Fitting a nanobody to a phosphohexomutase strand and helix

The surface this nanobody covers is made of a strand near the start of the target chain and a helix near its end. Together they offer backbone groups for hydrogen bonding, hydrophobic side chains to lean on, and a scattering of polar and charged ones. The target is an alpha-D-phosphohexomutase C-terminal domain-containing protein from Actinomycetota, and the sequence may be just one domain of it.

Target: MTGELSVKMDPSDGVLAVDRLRSSPPETIAGRVVAKVEDFKDANLLRLWLDEVGGAGVRLQVRPSGTEPKVKLYGEAVDMETDTLQSLLSALAAIL

Starting nanobody: QVQLQESGGGLVQPGGSLRLSCAASGTLASIKLIGWYRQAPGKERELVASITRSGIEIYAESVEGRFTISRDNVKNTLYLQMNSLKPEDTAMYYCRDMVRKSWGQGTQVTVSS

This is the structural model for those sequences.
């Protein structure tokens, strides 16, 4: 299951929001443990693993835009229902 | 427990606009995350747009730039302004308190080519 949401934010606010997430990641998102945070600076991408790292875990990714007024959120999880993944992405969006 | 009632659906031509309303029986300002979902025939319900208590707007890729979500806490009403409608937007539209996971009854939007 994959999912994508866009959060409307001014470009500078989006960069700052992702910077805060990078430096001070939450312990949980929607009740799921943040097991790992990976920063792919060359790709301007922050990845969060929920529950565990790898194929059984939930992979969330955040990409700020320096020019467009949005932050893109991506999610992927094996055997997860669409509504559950969308709720996790929305919970991530709510903390930006 | 907040009750939600959608209205404003109808039949519209491609390229047209509609504004959906969702009246909340309780205090809308107390709802941390509220949004619009839609269900097309033969498909699962999908998130269209949501808005946080602080006003952060969140959109599905398929509607970004065409739809605008907003809330009026004085009137206890959530809105979805839908512009540049396409036949693919045809669906039953639902308002949802996304924290309590409670649904409205739905309002039909039909975009006829």

Numbering runs sequentially along each chain and follows no antibody scheme. All structures and outcomes here come from computed predictions, not measurements. Each round changes the binder and compares the result with the current lead, which at first is the starting design.

Problem: How does E57I, in CDR2, alter the way the binder recognises the target?

Solution: Predicted recognition worsens sharply. The binder's Glu57 pairs backbones with the target's Lys8, rests against it and forms a salt bridge to it. With isoleucine, the binder has no reliable placement. Isoleucine keeps the backbone groups, so the likely problem is its side chain, which is uncharged and branches early.

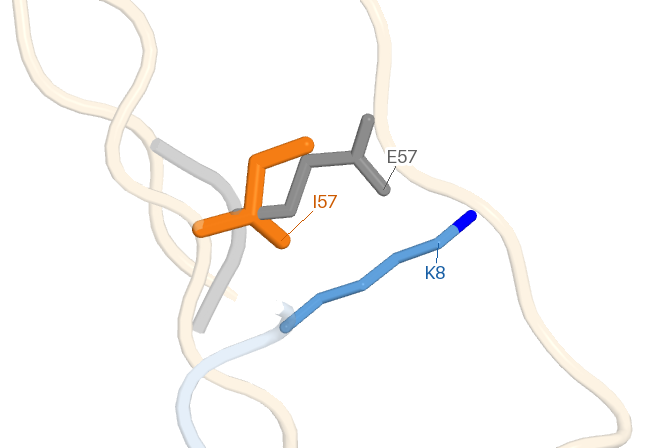
E57I is overlaid on the earlier pose beside target Lys8, with the old side chain gray, the new one orange and the target blue. Only one of the repeated predictions is pictured each time, with dashes for its possible hydrogen bonds; the text follows the consensus of the predictions, so the two can differ.

Problem: What verdict would you give L33G in CDR1 together with I56L in CDR2?

Solution: Unfavourable; predicted binding falls a long way. The binder's Leu33 lies against Ser90 on the target helix, and glycine has no side chain to replace it. Position 56 goes from grazing the target's Val7 and Leu96 to grazing Ala93 and Leu96. The salt bridge from binder Arg96 to target Asp83 also disappears. Losing Leu33 is a plausible cause, but it is not isolated.

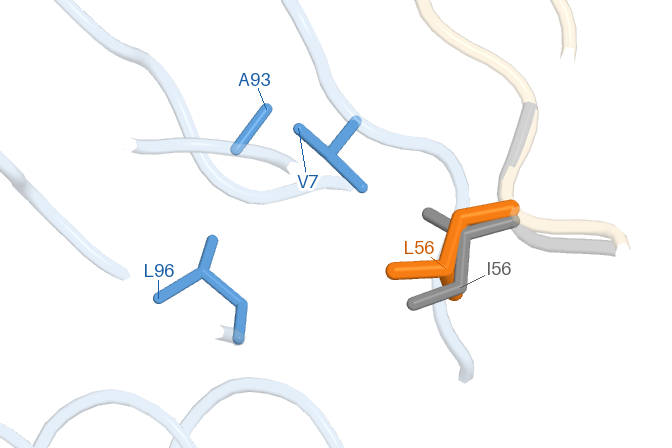
I56L is shown with target Val7, Ala93 and Leu96.

Problem: Would K32P, in CDR1, leave the binder binding any differently from the current lead?

Solution: No, essentially no differently in the prediction. Neither lysine nor proline keeps steady contact with the target, and the loop seems to tolerate the stiffer backbone. The change is not kept.

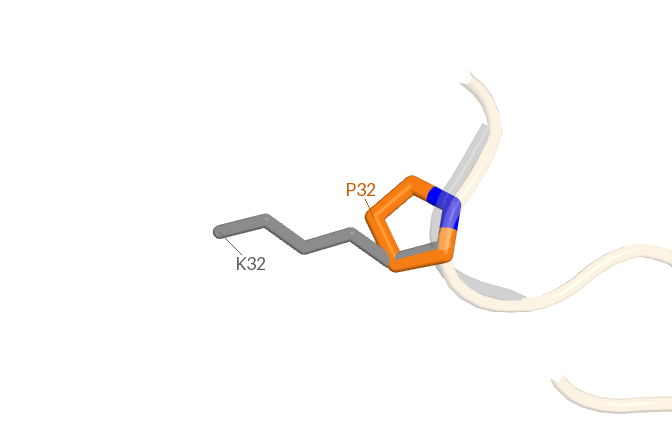
K32P is shown with no target residue near enough to draw.

Problem: Does the variant with I58P in CDR2 and R96K in CDR3 improve binding?

Solution: No, it is a large predicted regression. The binder's Ile58 normally sits against the target's Leu5 and Ala93, spanning strand and helix, while its Arg96 pairs with Asp83. The variant cannot be placed with confidence. Proline may distort the binder's strand, and lysine keeps the charge but reshapes it, so either could contribute.

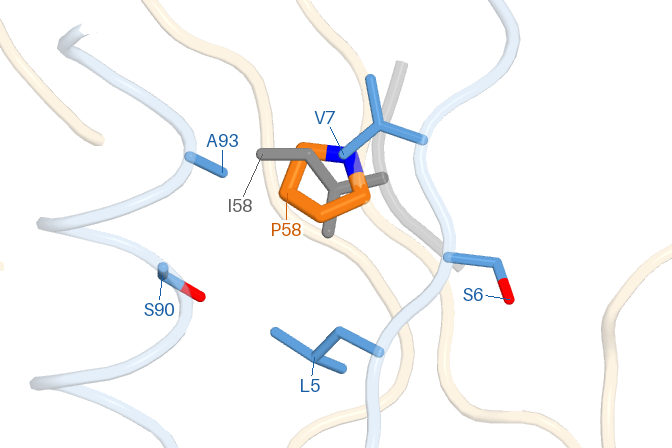
I58P is shown with target Leu5, Val7, Ser90 and Ala93.

Problem: How do L33Y in CDR1 and I58K in CDR2 alter recognition?

Solution: Recognition is predicted to become much worse. A bulky ring replaces the leucine beside target Ser90, and a charge replaces the isoleucine beside target Leu5 and Ala93. No convincing complex emerges. Crowding and the cost of burying a charge are both reasonable suspects.

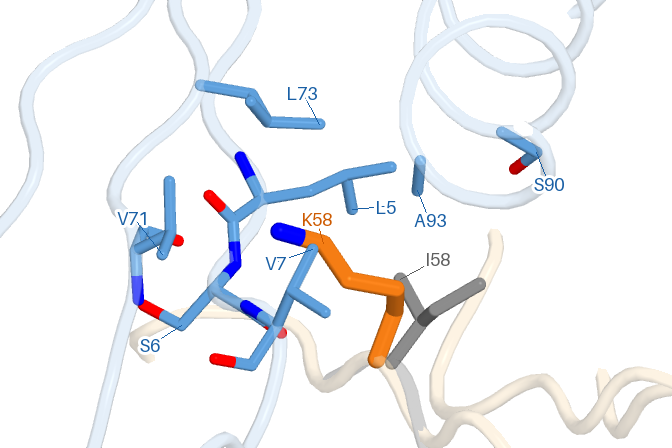
I58K is overlaid on the earlier pose near target Leu5, Val7 and Ala93.

Problem: What is the verdict on E57T with I58L, neighbours in CDR2?

Solution: Unfavourable; computed binding drops steeply. Threonine cannot make a salt bridge to target Lys8, and leucine presents a different shape to target Leu5 and Ala93. The binder's position becomes uncertain, and the two effects cannot be separated.

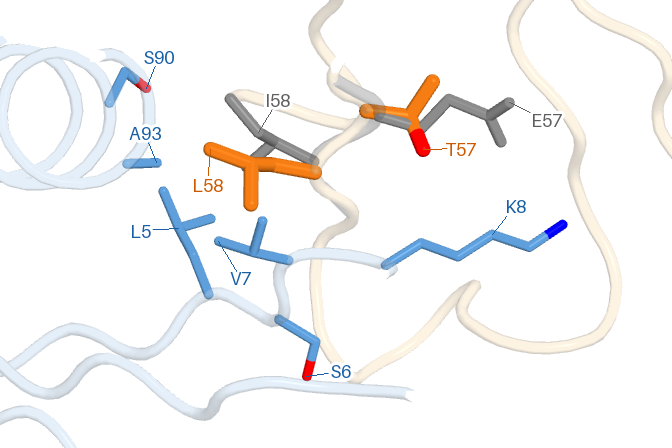
E57T and I58L are overlaid on the earlier pose near target Leu5, Lys8 and Ala93.

Problem: Would L33I in CDR1 plus Y59L in CDR2 make the binder bind any differently?

Solution: Yes, far more weakly by prediction, with no dependable pose. Isoleucine moves the branch point of the side chain that meets target Ser90. The binder's Tyr59 bonds to target Ser6 through its backbone, which leucine could also do, so the contacts offer no clear explanation.

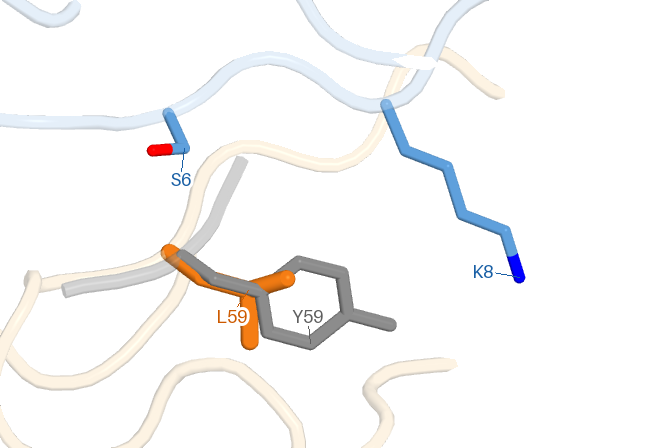
Y59L is shown with target Ser6 and Lys8.

Problem: Is E57N with Y59R, both in CDR2, an improvement?

Solution: No, the prediction is a major regression. These binder positions pair backbones with the target's Lys8 and Ser6, and the variant finds no settled arrangement. Removing an acid and adding a base near Lys8 may turn attraction into repulsion.

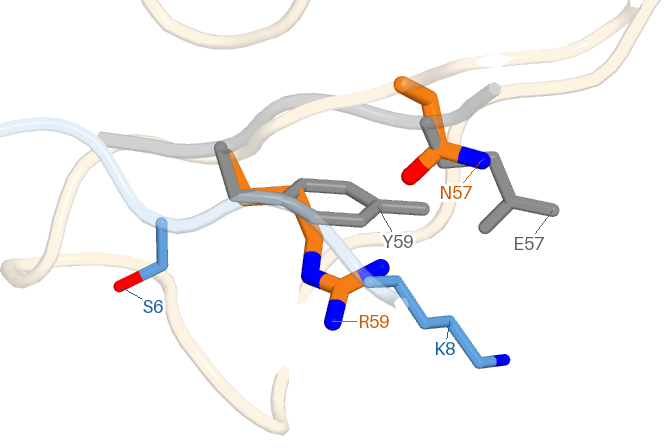
E57N and Y59R are overlaid on the earlier pose beside target Ser6 and Lys8.

Problem: How do E57F and Y59S, at the same CDR2 positions, affect recognition?

Solution: Modelled recognition deteriorates badly, and the pairing with target Lys8 and Ser6 can no longer be trusted. Phenylalanine offers the lysine no negative charge. Serine removes a ring that may help support the binder's own strand.

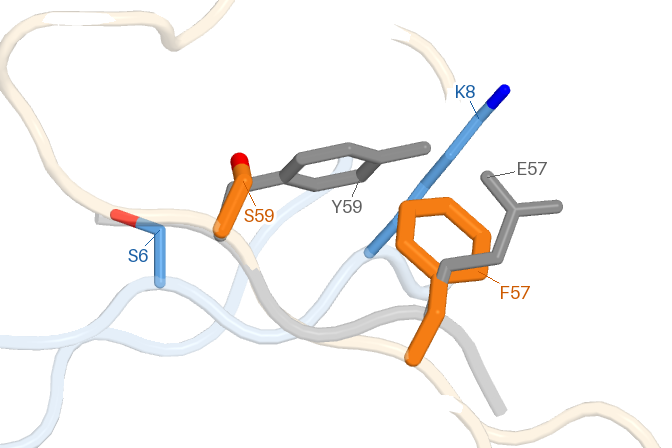
E57F and Y59S are overlaid on the earlier pose beside target Ser6 and Lys8.

Problem: What verdict would you give I58L in CDR2 with V99T in CDR3?

Solution: Unfavourable; expected binding goes far down, and the docking is unreliable. The binder's Val99 has no lasting target contact, so suspicion falls on Ile58, whose exact shape may matter against target Leu5 and Ala93. An indirect effect of threonine on CDR3 remains possible.

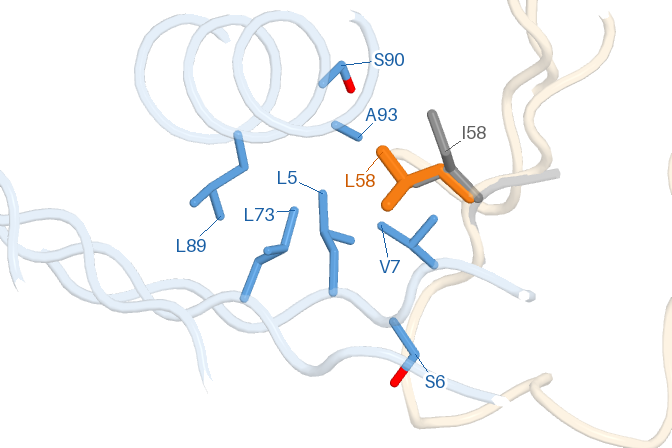
I58L is shown with target Leu5, Val7, Leu89 and Ala93.

Problem: Would S50E and E57D, both in CDR2, shift binding from that of the current lead?

Solution: Yes, predicted binding is much weaker, and no clear pose survives. The binder's Ser50 only brushes target Ser90, and a long, charged glutamate may not fit there. Aspartate keeps the charge facing target Lys8 but shortens its reach. Either change could be responsible.

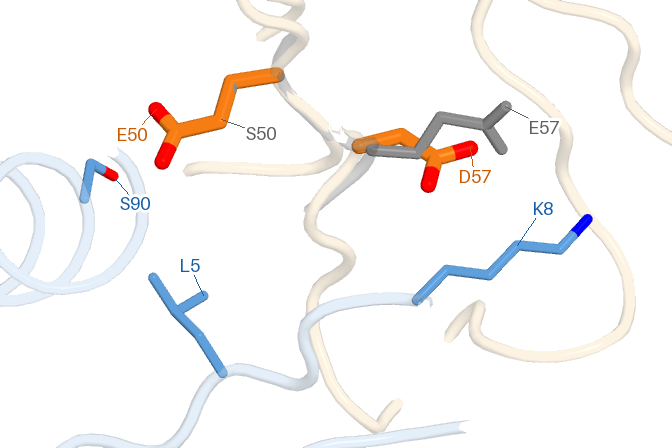
S50E and E57D are overlaid on the earlier pose near target Leu5, Lys8 and Ser90.

Problem: Does Y59S in CDR2 with M98T in CDR3 represent an improvement?

Solution: No, a severe regression is predicted. Beforehand, the binder's Tyr59 bonds to the backbone of target Ser6, and Met98 skims target Ser90. Afterwards, the binding mode is unresolved. Every replacement of Tyr59 has fared poorly, hinting at a structural role, though each came with another change.

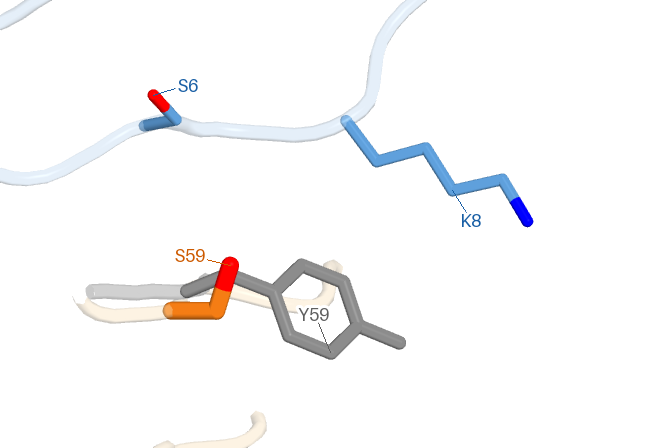
Y59S is shown with target Ser6 and Lys8.

Problem: How do E57V in CDR2 and R96F in CDR3 alter recognition?

Solution: Predicted recognition worsens greatly. Hydrophobic side chains replace the charged partners of the target's Lys8 and Asp83, and the complex has no trustworthy geometry. Round 1 suggests that losing Glu57 could be enough, so this says little about the binder's Arg96.

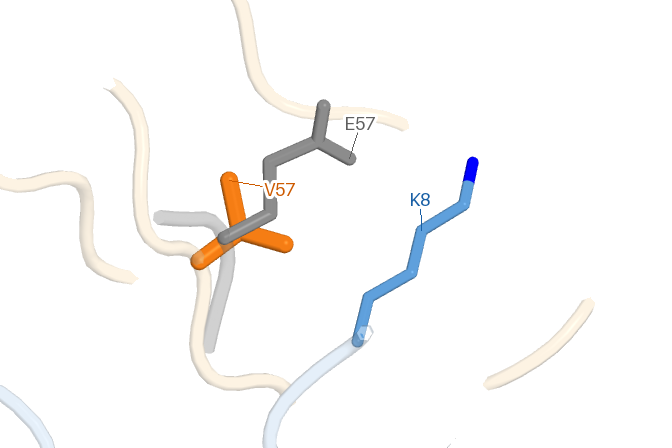
E57V is overlaid on the earlier pose beside target Lys8.

Problem: What is the verdict on T52W, in CDR2?

Solution: Unfavourable; modelled binding falls heavily. The binder's small Thr52 nestles against Ala94 on the target helix, whereas the tryptophan variant has no credible docking. Alanine lets the partners approach closely, probably leaving too little room for a double ring. The starting design remains the current lead.

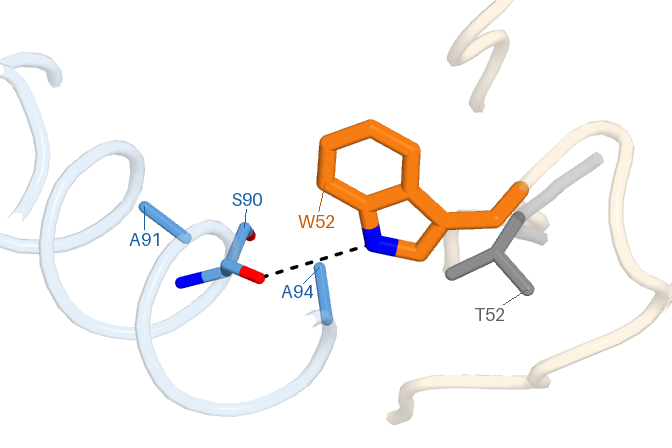
T52W is shown with target Ser90, Ala91 and Ala94.

Problem: Would I56L in CDR2 with V99I in CDR3 leave the binder binding any differently?

Solution: Yes, more strongly, according to the prediction. Where Ile56 only grazes the target's Val7 and Leu96, Leu56 settles against both and reaches Met9. Leucine branches farther from the backbone, which may suit this hydrophobic patch. Position 99 makes no steady contact before or after, so Leu56 is the likelier contributor, though it is never tested alone and did not pack this way alongside L33G. Both changes enter the current lead.

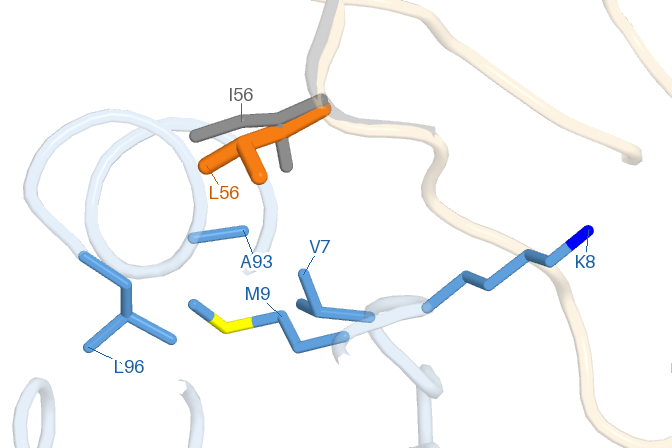
I56L is shown with target Val7, Met9, Ala93 and Leu96.

Problem: Does M98E, in CDR3, improve binding?

Solution: Yes, it is a large predicted improvement. Methionine makes only glancing contact with target Ser90, while glutamate hydrogen bonds to target Ser87. A carboxylate is a good acceptor for a serine hydroxyl, which probably suits this polar stretch of helix.

Other contacts shift too. The binder's Leu33 gains contact with target Ala94, Tyr37 meets Asp83, and Glu44 bonds to the backbone of Thr82. The salt bridge from binder Arg96 to target Asp83 is lost, so it appears dispensable here. M98E joins the current lead.

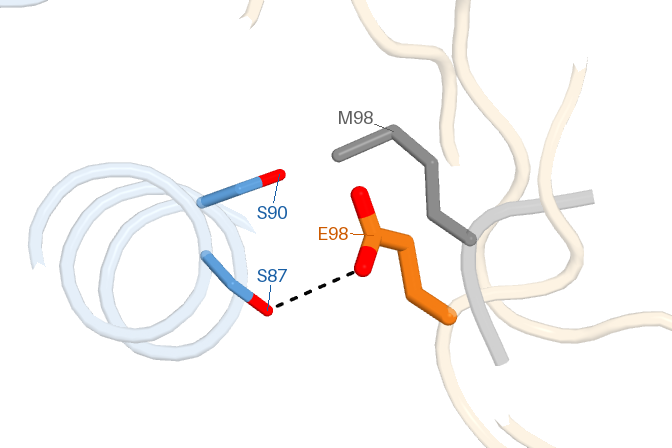
M98E is shown with target Ser87 and Ser90.

Problem: How does K32P, in CDR1, alter recognition when made in this newer lead?

Solution: Predicted recognition is essentially unchanged. As in round 3, neither side chain engages the target consistently, so there is little to gain or lose. Lysine stays.

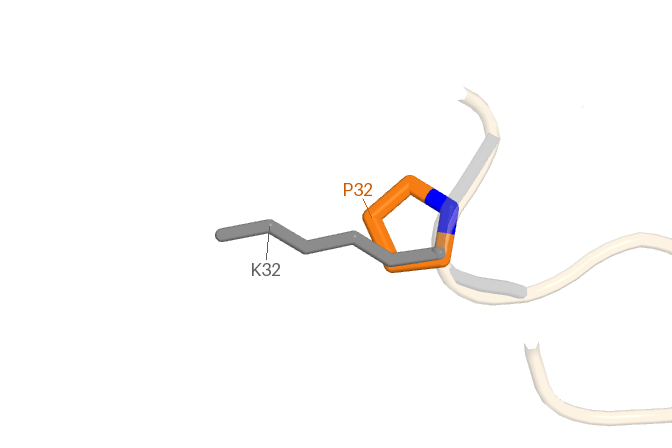
K32P appears with no target residue within drawing distance.

Problem: What verdict would you give G55Y, in CDR2?

Solution: Neutral; computed binding is about flat. Neither glycine nor tyrosine holds a contact with the target, so the added ring seems to find nothing to lean on. The change is not carried forward.

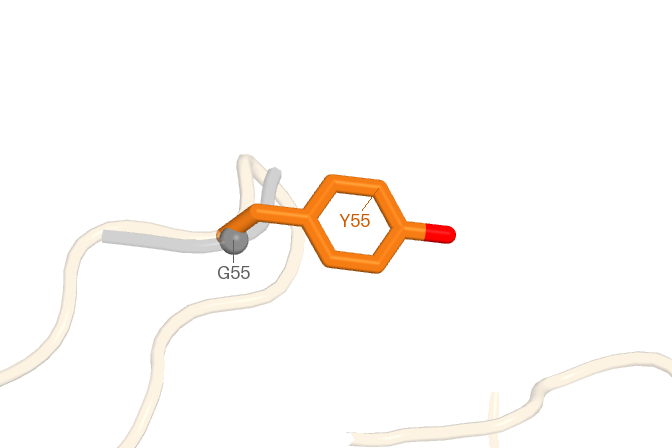
G55Y is shown with no target residue close enough to include.

The best design overall is the one from round 16, carrying I56L, M98E and V99I. It has a confidently modelled interface and is predicted to bind far better than the start.

Final nanobody: QVQLQESGGGLVQPGGSLRLSCAASGTLASIKLIGWYRQAPGKERELVASITRSGLEIYAESVEGRFTISRDNVKNTLYLQMNSLKPEDTAMYYCRDEIRKSWGQGTQVTVSS

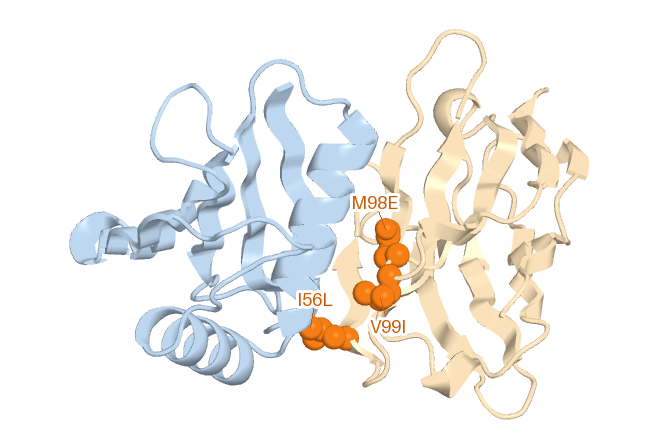
The final complex shows the target in pale blue and the binder in pale orange, with side chains that differ from the start as orange spheres.

Along the target's strand, the predictions favour backbone pairing from the binder's Glu57 to Lys8 and from Tyr59 to Ser6. Keep both side chains, although the final model lacks the Glu57 salt bridge, so charge may not be the whole story. Beside them, the binder benefits from aliphatic packing, with Leu56 against target Val7 and Met9, and Ile58 against Leu5, Val7 and Ala93.

Along the helix, the predictions favour the binder's Leu33 against Ser90 and Ala94, small Thr52 against Ala94, and Ser50 hydrogen bonding to Ser90. The clearest single gain is glutamate at binder position 98, bonding to target Ser87. The framework also takes part, though its contacts go untested: Tyr37 meets target Asp83, Glu44 bonds to Thr82, Leu47 touches Leu5 and Gln86, and Glu64 pairs with Lys70.

The predictions argue against great bulk at binder position 52 and against replacing Glu57. Less directly, since those changes came in pairs, they discourage altering Leu33, Ile58 or Tyr59, or lengthening Ser50 to an acid. The changes tried at positions 32 and 55 make little difference. What this target appears to want is a paired strand, snug hydrophobic packing next to it, and polar partners for the serines on its helix.